Engineer: The target is a DUF7079 domain-containing protein from Burkholderiaceae, and the binder is a nanobody. Residues are numbered sequentially along each chain.
Target sequence: MGHQIDQQARERIWTTMAEFFVDNRIDYDYQASKICVYPSKELKKIFFREVAPVCGPNALTAAPPIWLSFDDQTVIDEVRKLLLKRDASAFFRLRHELSVLYLRMTLNGIWQEVEKAITRQRGRATCA
Starting binder sequence: EVQLVESGGGLVQAGGSLRLSCVASGITVRNAALAWYRQPPGNERDWVATIIPDLLLYADSVKGRFTVSRDNAKNTLYLQMNSLEPEDTATYYCWDVIRDIWGQGTLVTVSS

Predicted structure:
Amino acid sequence: MGHQIDQQARERIWTTMAEFFVDNRIDYDYQASKICVYPSKELKKIFFREVAPVCGPNALTAAPPIWLSFDDQTVIDEVRKLLLKRDASAFFRLRHELSVLYLRMTLNGIWQEVEKAITRQRGRATCA
Amino acid sequence: EVQLVESGGGLVQAGGSLRLSCVASGITVRNAALAWYRQPPGNERDWVATIIPDLLLYADSVKGRFTVSRDNAKNTLYLQMNSLEPEDTATYYCWDVIRDIWGQGTLVTVSS
């Protein structure tokens, strides 16, 4: 029973994690405080398998002059679309797996900062 | 603008060799996730090989015969095809996995 991740919680995790992929004005502690009640292993899966494929390519190739937040509903819609395509097509499943492998290699630095922030928030008992 | 342009296709006898090139612009081949796919006439696309940093994967049907490499100075991905068989006849595509961008393809025909 513990900290189960239902769909509404998953959507909150998606929109929270999207904030880690904007420009260099990321408040890791604030965003981590919203999600640190959930197990780190599950958060890592969601980060690399669900959010990073949607949000990460822009962070790898873009050099935007101004930091902008992602629109929450857009993030939710794009992640849902990604997962539906993956489940509907062997081609999109393969693309998804290759994308996850690449993103684990290239975005691990962001995840390390997220994981450190989660640990800090748990130590301070500031998980929302 | 990201573009991928394949070349090097042609007609070759069974047992022969051919090298395909994929010249990239708008991305750096050194750090990209790139793949080769092929589409045999009248059939679905088949995965051939993928190269990403620190990982090189081949389909079982081409292992030992095909080799993927990069020339970072020319920003080019290569597919060296040896011991070609009639079943290797297909249009070969270079694909940017992350951006879902395909080249126009280059036709390889292997005759018996």
How does the starting design sit?

Analyst: First, a caution: the structures and rankings we discuss are all computed, and no experiment has tested them. In the model, the binder lies against helical target residues. Its framework residues Tyr37, Trp47 and Trp102 cover target Phe91 and Leu94. In CDR2, Thr50 meets target Leu98, Ile52 reaches Leu101, Tyr102 and Met105, and Pro53 touches Tyr102. In CDR1, Ala33 rests against Tyr102, while the backbone of Asn31 hydrogen-bonds to that same tyrosine. In CDR3, Trp95 and Asp100 contact target Arg95, the backbones of Val97 and Ile98 hydrogen-bond to it, and Ile98 also fits among Pro57, Ser99 and Tyr102.

Engineer: Take the first mutant, with the CDR2 substitution leucine 55 to isoleucine. How does it fare?

Analyst: It ranks better than the starting design and becomes the working design. Leu55 makes only slight contact with target Leu101, whereas Ile55 settles against target Met105. Both side chains are greasy and equal in size, so the gain probably comes from a better fit of the branched shape.

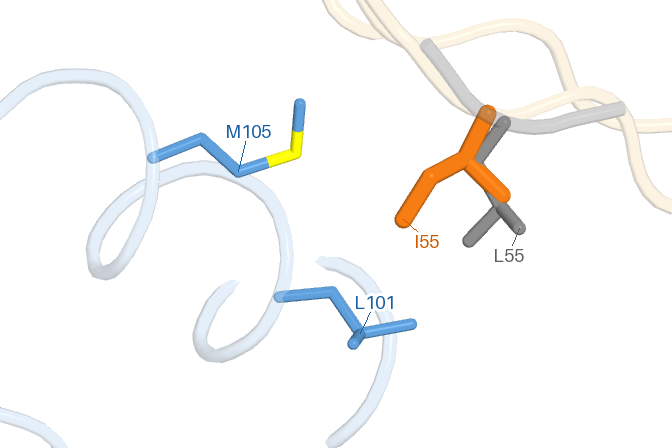
Leucine 55 to isoleucine, with the old side chain in gray, the new one in orange, and target residues Leu101 and Met105 in blue. Each close-up shows one of several predicted models, with close polar atoms joined by dashes; a bond that most other predictions lack is treated as absent in the text.

Engineer: Next door, what about aspartate 54 to methionine?

Analyst: This mutant ranks worse, so the working design stays. Residue 54 touches target Met105 before and after, but binder Ile52 loses its contact with Met105 and Ile98 loses Pro57. Perhaps the longer, greasy side chain disturbs its neighbors more than it adds.

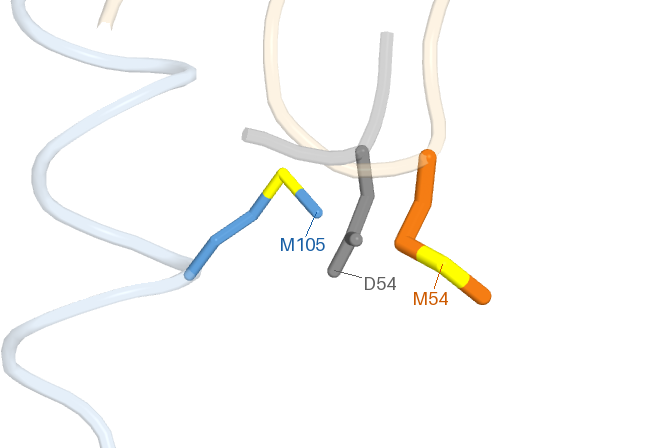
Aspartate 54 to methionine, shown with target residue Met105.

Engineer: In CDR3, consider isoleucine 98 to tyrosine.

Analyst: The ranking is about level, and the substitution is not carried forward. Tyr98 keeps every contact of Ile98, including the backbone hydrogen bond to target Arg95, and adds Leu60 and Leu103. Binder Asp100 also gains a salt bridge with Arg95, but Pro53 lets go of target Tyr102. The larger aromatic ring seems to be tolerated here, with gains and losses that may roughly cancel.

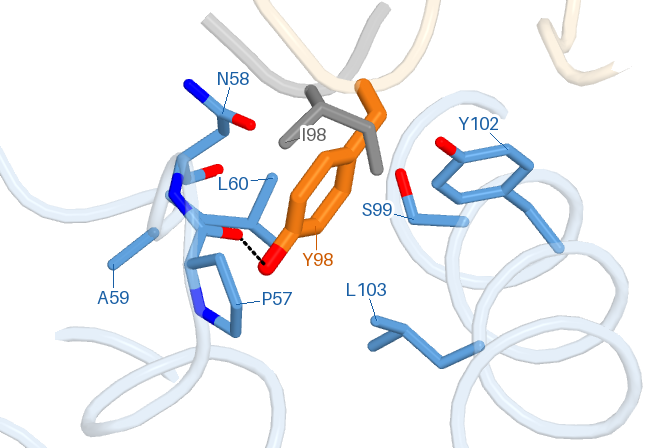
Isoleucine 98 to tyrosine, shown with target residues Pro57, Asn58, Ala59, Leu60, Ser99, Tyr102 and Leu103.

Engineer: Now CDR1, with alanine 33 to phenylalanine.

Analyst: That is predicted to be harmful, and the working design is unchanged. Ala33 is a small residue against target Tyr102. Phe33 still touches Tyr102 and adds Leu98 and Ser99, yet three neighbors each lose a contact: Tyr37 with Phe91, Thr50 with Leu98, and Ile52 with Met105. A new backbone hydrogen bond from binder Gly26 to target Ala62 does not make up for it. The likely reason is bulk, with the ring pushing the surrounding residues out of place.

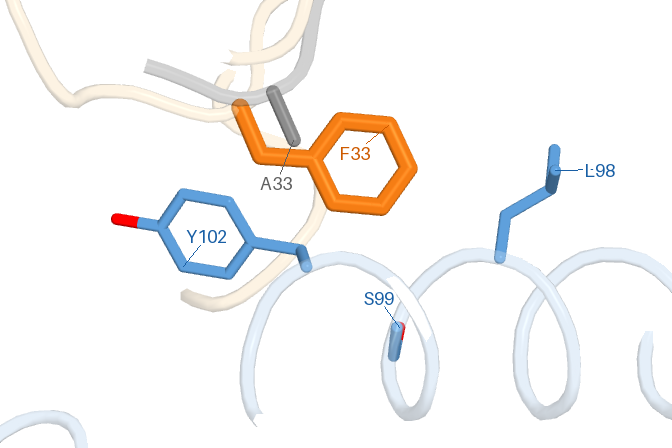
Alanine 33 to phenylalanine, shown with target residues Leu98, Ser99 and Tyr102.

Engineer: Back at position 54, what does aspartate 54 to lysine do?

Analyst: It is predicted to be harmless, with no real change in rank, and the working design keeps its aspartate. Lys54 touches target Met105 just as Asp54 does. Swapping a negative charge for a positive one costs nothing visible, which suggests that charge matters little at this spot.

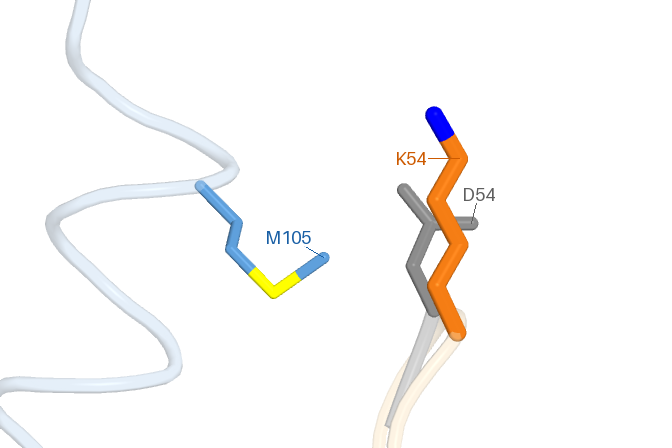
Aspartate 54 to lysine, shown with target residue Met105.

Engineer: And asparagine 31 to glutamine, in CDR1?

Analyst: No meaningful difference in rank, so Asn31 remains. The contact here is a hydrogen bond from the binder's backbone to target Tyr102, and it survives the substitution. Since the side chain does not make that bond, one similar polar side chain can plausibly stand in for another.

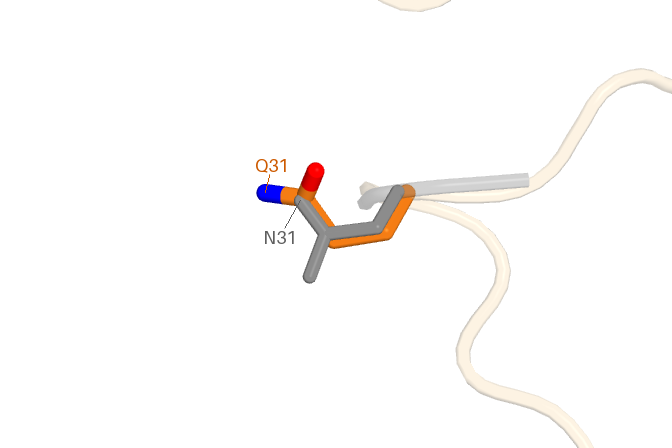
Asparagine 31 to glutamine, where no target residue is close enough to be drawn.

Engineer: Position 55 now holds isoleucine. Try isoleucine 55 to valine.

Analyst: The two rank about equally, and Ile55 stays in the working design. Val55 keeps the contact with target Met105 and picks up Leu101. Both are branched, greasy side chains, so the slightly smaller one probably serves the same purpose.

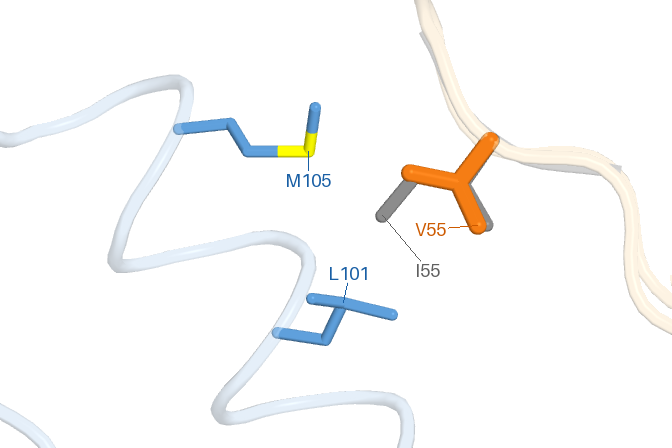
Isoleucine 55 to valine, shown with target residues Leu101 and Met105.

Engineer: What of isoleucine 52 to leucine, in the middle of CDR2?

Analyst: Again the rank barely moves, and the substitution is set aside. Leu52 holds the same three target residues as Ile52: Leu101, Tyr102 and Met105. Nearby, Pro53 gains Met105 as Asp54 loses it. The position appears to need a greasy side chain of this size more than one exact shape.

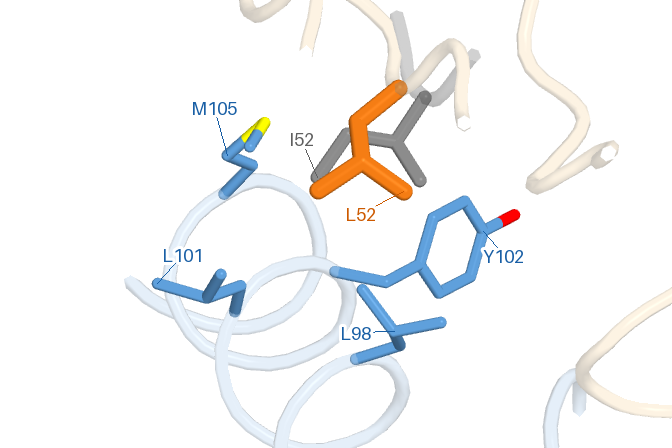
Isoleucine 52 to leucine, shown with target residues Leu98, Leu101, Tyr102 and Met105.

Engineer: Then leucine 56 to lysine, also in CDR2.

Analyst: This mutant ranks better and becomes the working design, which now carries Ile55 and Lys56. The contacts do not really explain it: neither Leu56 nor Lys56 has a lasting contact with the target. Elsewhere, binder Tyr37 gains target Leu94 and Ile98 loses Pro57. One possibility is that a charged side chain simply suits an exposed position better than a greasy one.

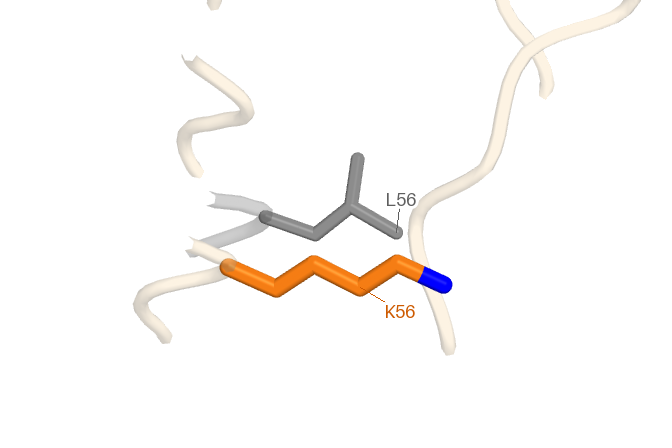
Leucine 56 to lysine, where no target residue is close enough to be drawn.

Engineer: On that design, consider alanine 33 to proline.

Analyst: It ranks far worse, and Ala33 stays. The model no longer settles on a trustworthy placement of the binder, so the contacts of Pro33 cannot be read. Proline is small but rigid, and it may not suit the shape this loop needs.

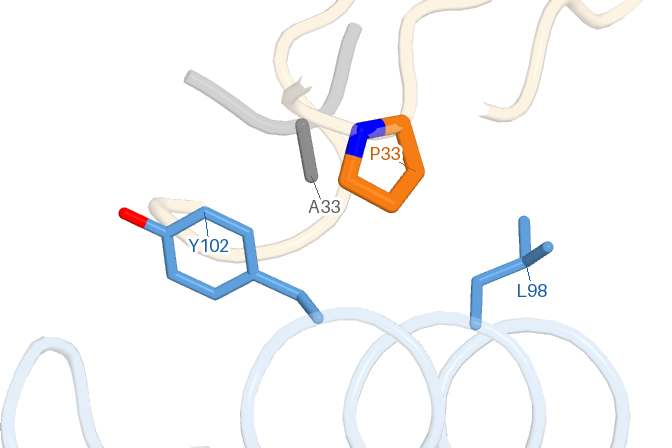
Alanine 33 to proline, shown with target residues Leu98 and Tyr102.

Engineer: Valine 97 to isoleucine, in CDR3?

Analyst: Predicted to be harmful, so Val97 is kept. Ile97 retains both the backbone hydrogen bond to target Arg95 and the contact with Leu98, but binder Tyr37 loses Leu94. The added bulk, small as it is, may be more than this tight spot can absorb.

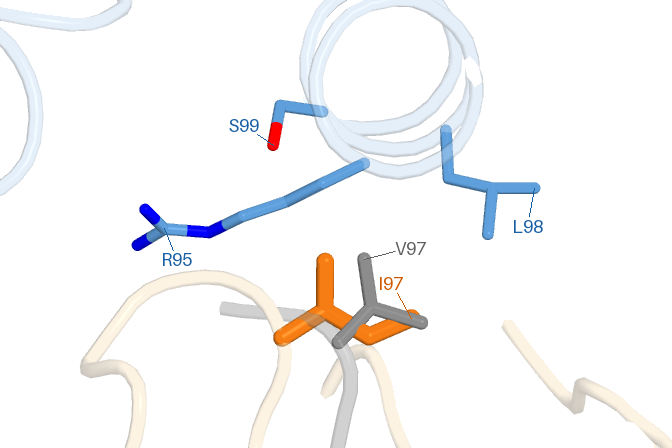
Valine 97 to isoleucine, shown with target residues Arg95, Leu98 and Ser99.

Engineer: Position 52 again, this time isoleucine 52 to proline.

Analyst: The mutant ranks far worse and is dropped. Ile52 spans target Leu101, Tyr102 and Met105; with Pro52, the predicted placement is too uncertain to interpret. Leucine is tolerated here, so the trouble probably lies in proline's rigidity and shorter reach.

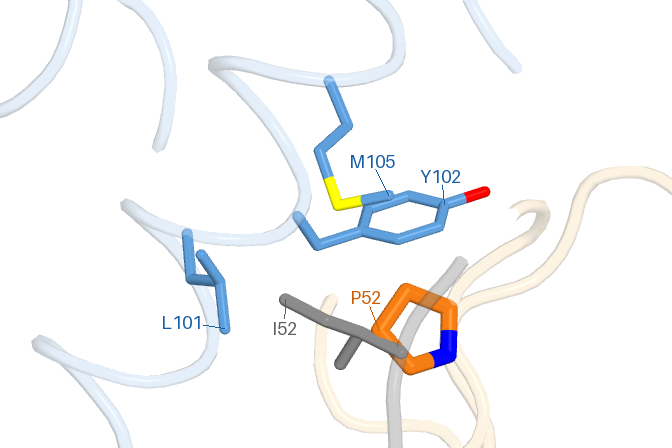
Isoleucine 52 to proline, shown with target residues Leu101, Tyr102 and Met105.

Engineer: And arginine 99 to threonine, in CDR3?

Analyst: A large drop in rank, so Arg99 stays. The contacts account for little of it. Arg99 only grazes target Asn58 and Arg95, and Thr99 still grazes Arg95. Binder Tyr37 loses Leu94, while Ile98 regains Pro57. The size of the fall remains unexplained.

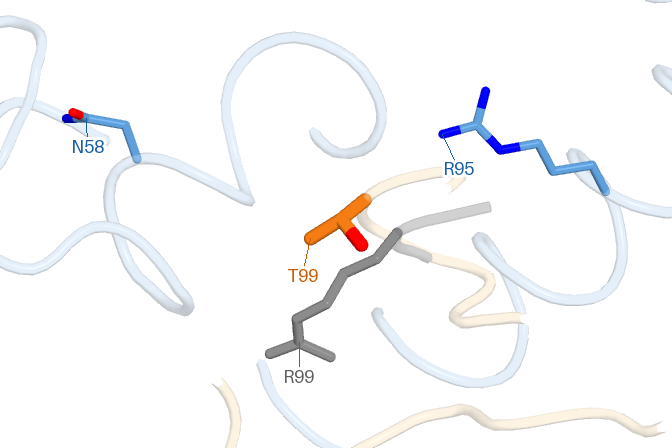
Arginine 99 to threonine, shown with target residues Asn58 and Arg95.

Engineer: What happens with alanine 33 to arginine?

Analyst: It ranks far worse, and the working design holds. The model offers no reliable placement for this mutant either. Where Ala33 sits neatly against target Tyr102, a long, charged side chain is probably too big and too polar.

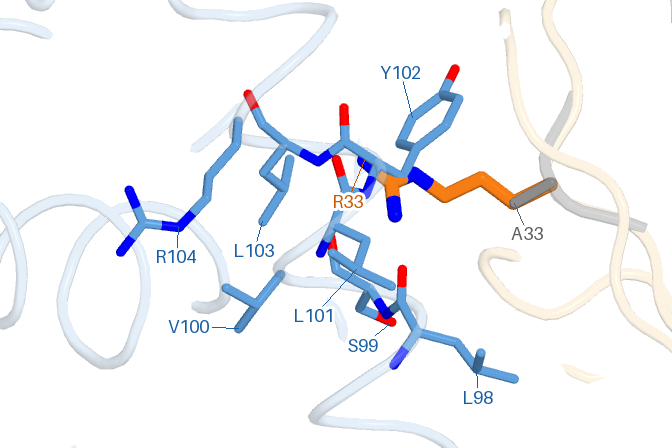
Alanine 33 to arginine, laid onto the earlier design's pose, with target residues Leu98, Ser99, Val100, Leu101, Tyr102, Leu103 and Arg104.

Engineer: In CDR2, look at proline 53 to tyrosine.

Analyst: This substitution is predicted to be helpful and is carried forward, joining Ile55 and Lys56. Pro53 touches only target Tyr102. Tyr53 keeps that contact, adds Met105 and forms a hydrogen bond to Thr106. Ile52 and Asp54 both give up Met105, so the tyrosine seems to take over that contact. Its large aromatic ring and polar hydroxyl plausibly suit this mixed patch.

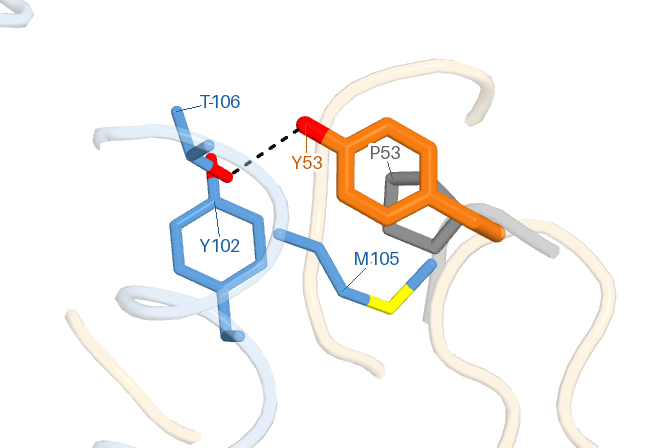
Proline 53 to tyrosine, shown with target residues Tyr102, Met105 and Thr106.

Engineer: With Tyr53 in place, take alanine 33 to proline once more.

Analyst: It still ranks far worse, so the working design stands. This time the contacts can be read: Pro33 does touch target Tyr102, but Asn31 loses its backbone hydrogen bond to Tyr102, and Tyr37 and Trp47 both lose Leu94. Val97 gains Arg95 in return. That fits the idea that a rigid proline disturbs the loop around it.

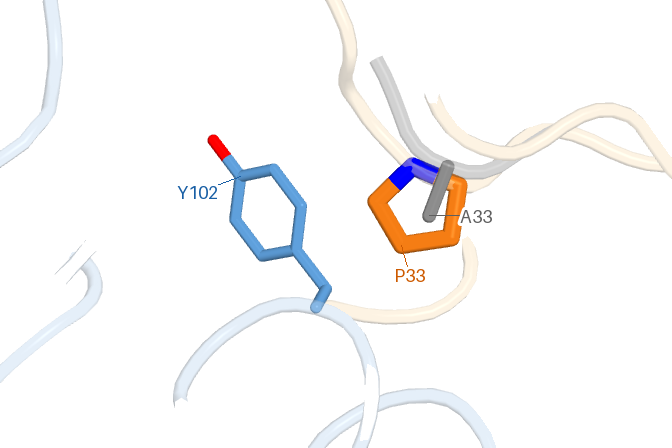
Alanine 33 to proline in the design carrying Tyr53, shown with target residue Tyr102.

Engineer: So which design is best overall?

Analyst: The one with tyrosine 53, isoleucine 55 and lysine 56. It ranks far better than the start, though confidence in its predicted interface is only moderate.
Final binder sequence: EVQLVESGGGLVQAGGSLRLSCVASGITVRNAALAWYRQPPGNERDWVATIIYDIKLYADSVKGRFTVSRDNAKNTLYLQMNSLEPEDTATYYCWDVIRDIWGQGTLVTVSS

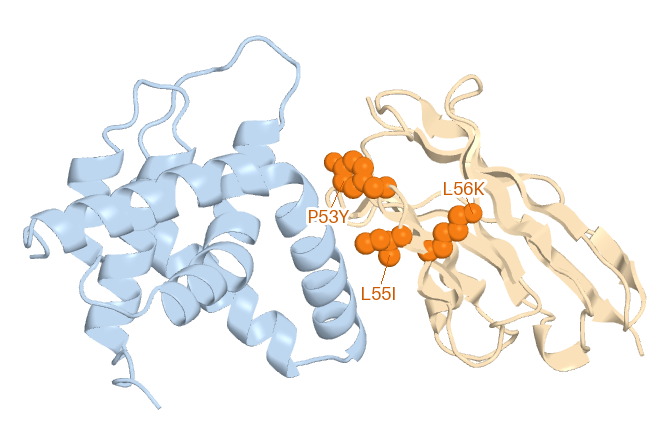
The whole final complex, with the target in pale blue, the binder in pale orange, and the side chains that differ from the start as orange spheres.

Engineer: What does this target want from a binder?

Analyst: The predictions favor a greasy, partly aromatic surface laid along target Phe91, Leu94, Leu98, Leu101, Tyr102 and Met105, with hydrogen bonds at Arg95 and Tyr102. In CDR2, position 52 wants isoleucine or leucine, 53 favors tyrosine over proline, and 55 suits a branched greasy residue. Position 56 favors lysine over leucine, for reasons the contacts leave open. Position 54 accepts aspartate or lysine but not methionine.

In CDR1, keep alanine at 33, since phenylalanine, arginine and proline all rank worse there; position 31 takes asparagine or glutamine. In CDR3, valine is preferred at 97 and arginine at 99, while 98 accepts isoleucine or tyrosine. Binder Tyr37, Trp47, Trp95 and Trp102 supply much of the aromatic contact, but none was varied, so their importance is only inferred. Above all, avoid bulk at 33 and proline at 33 or 52.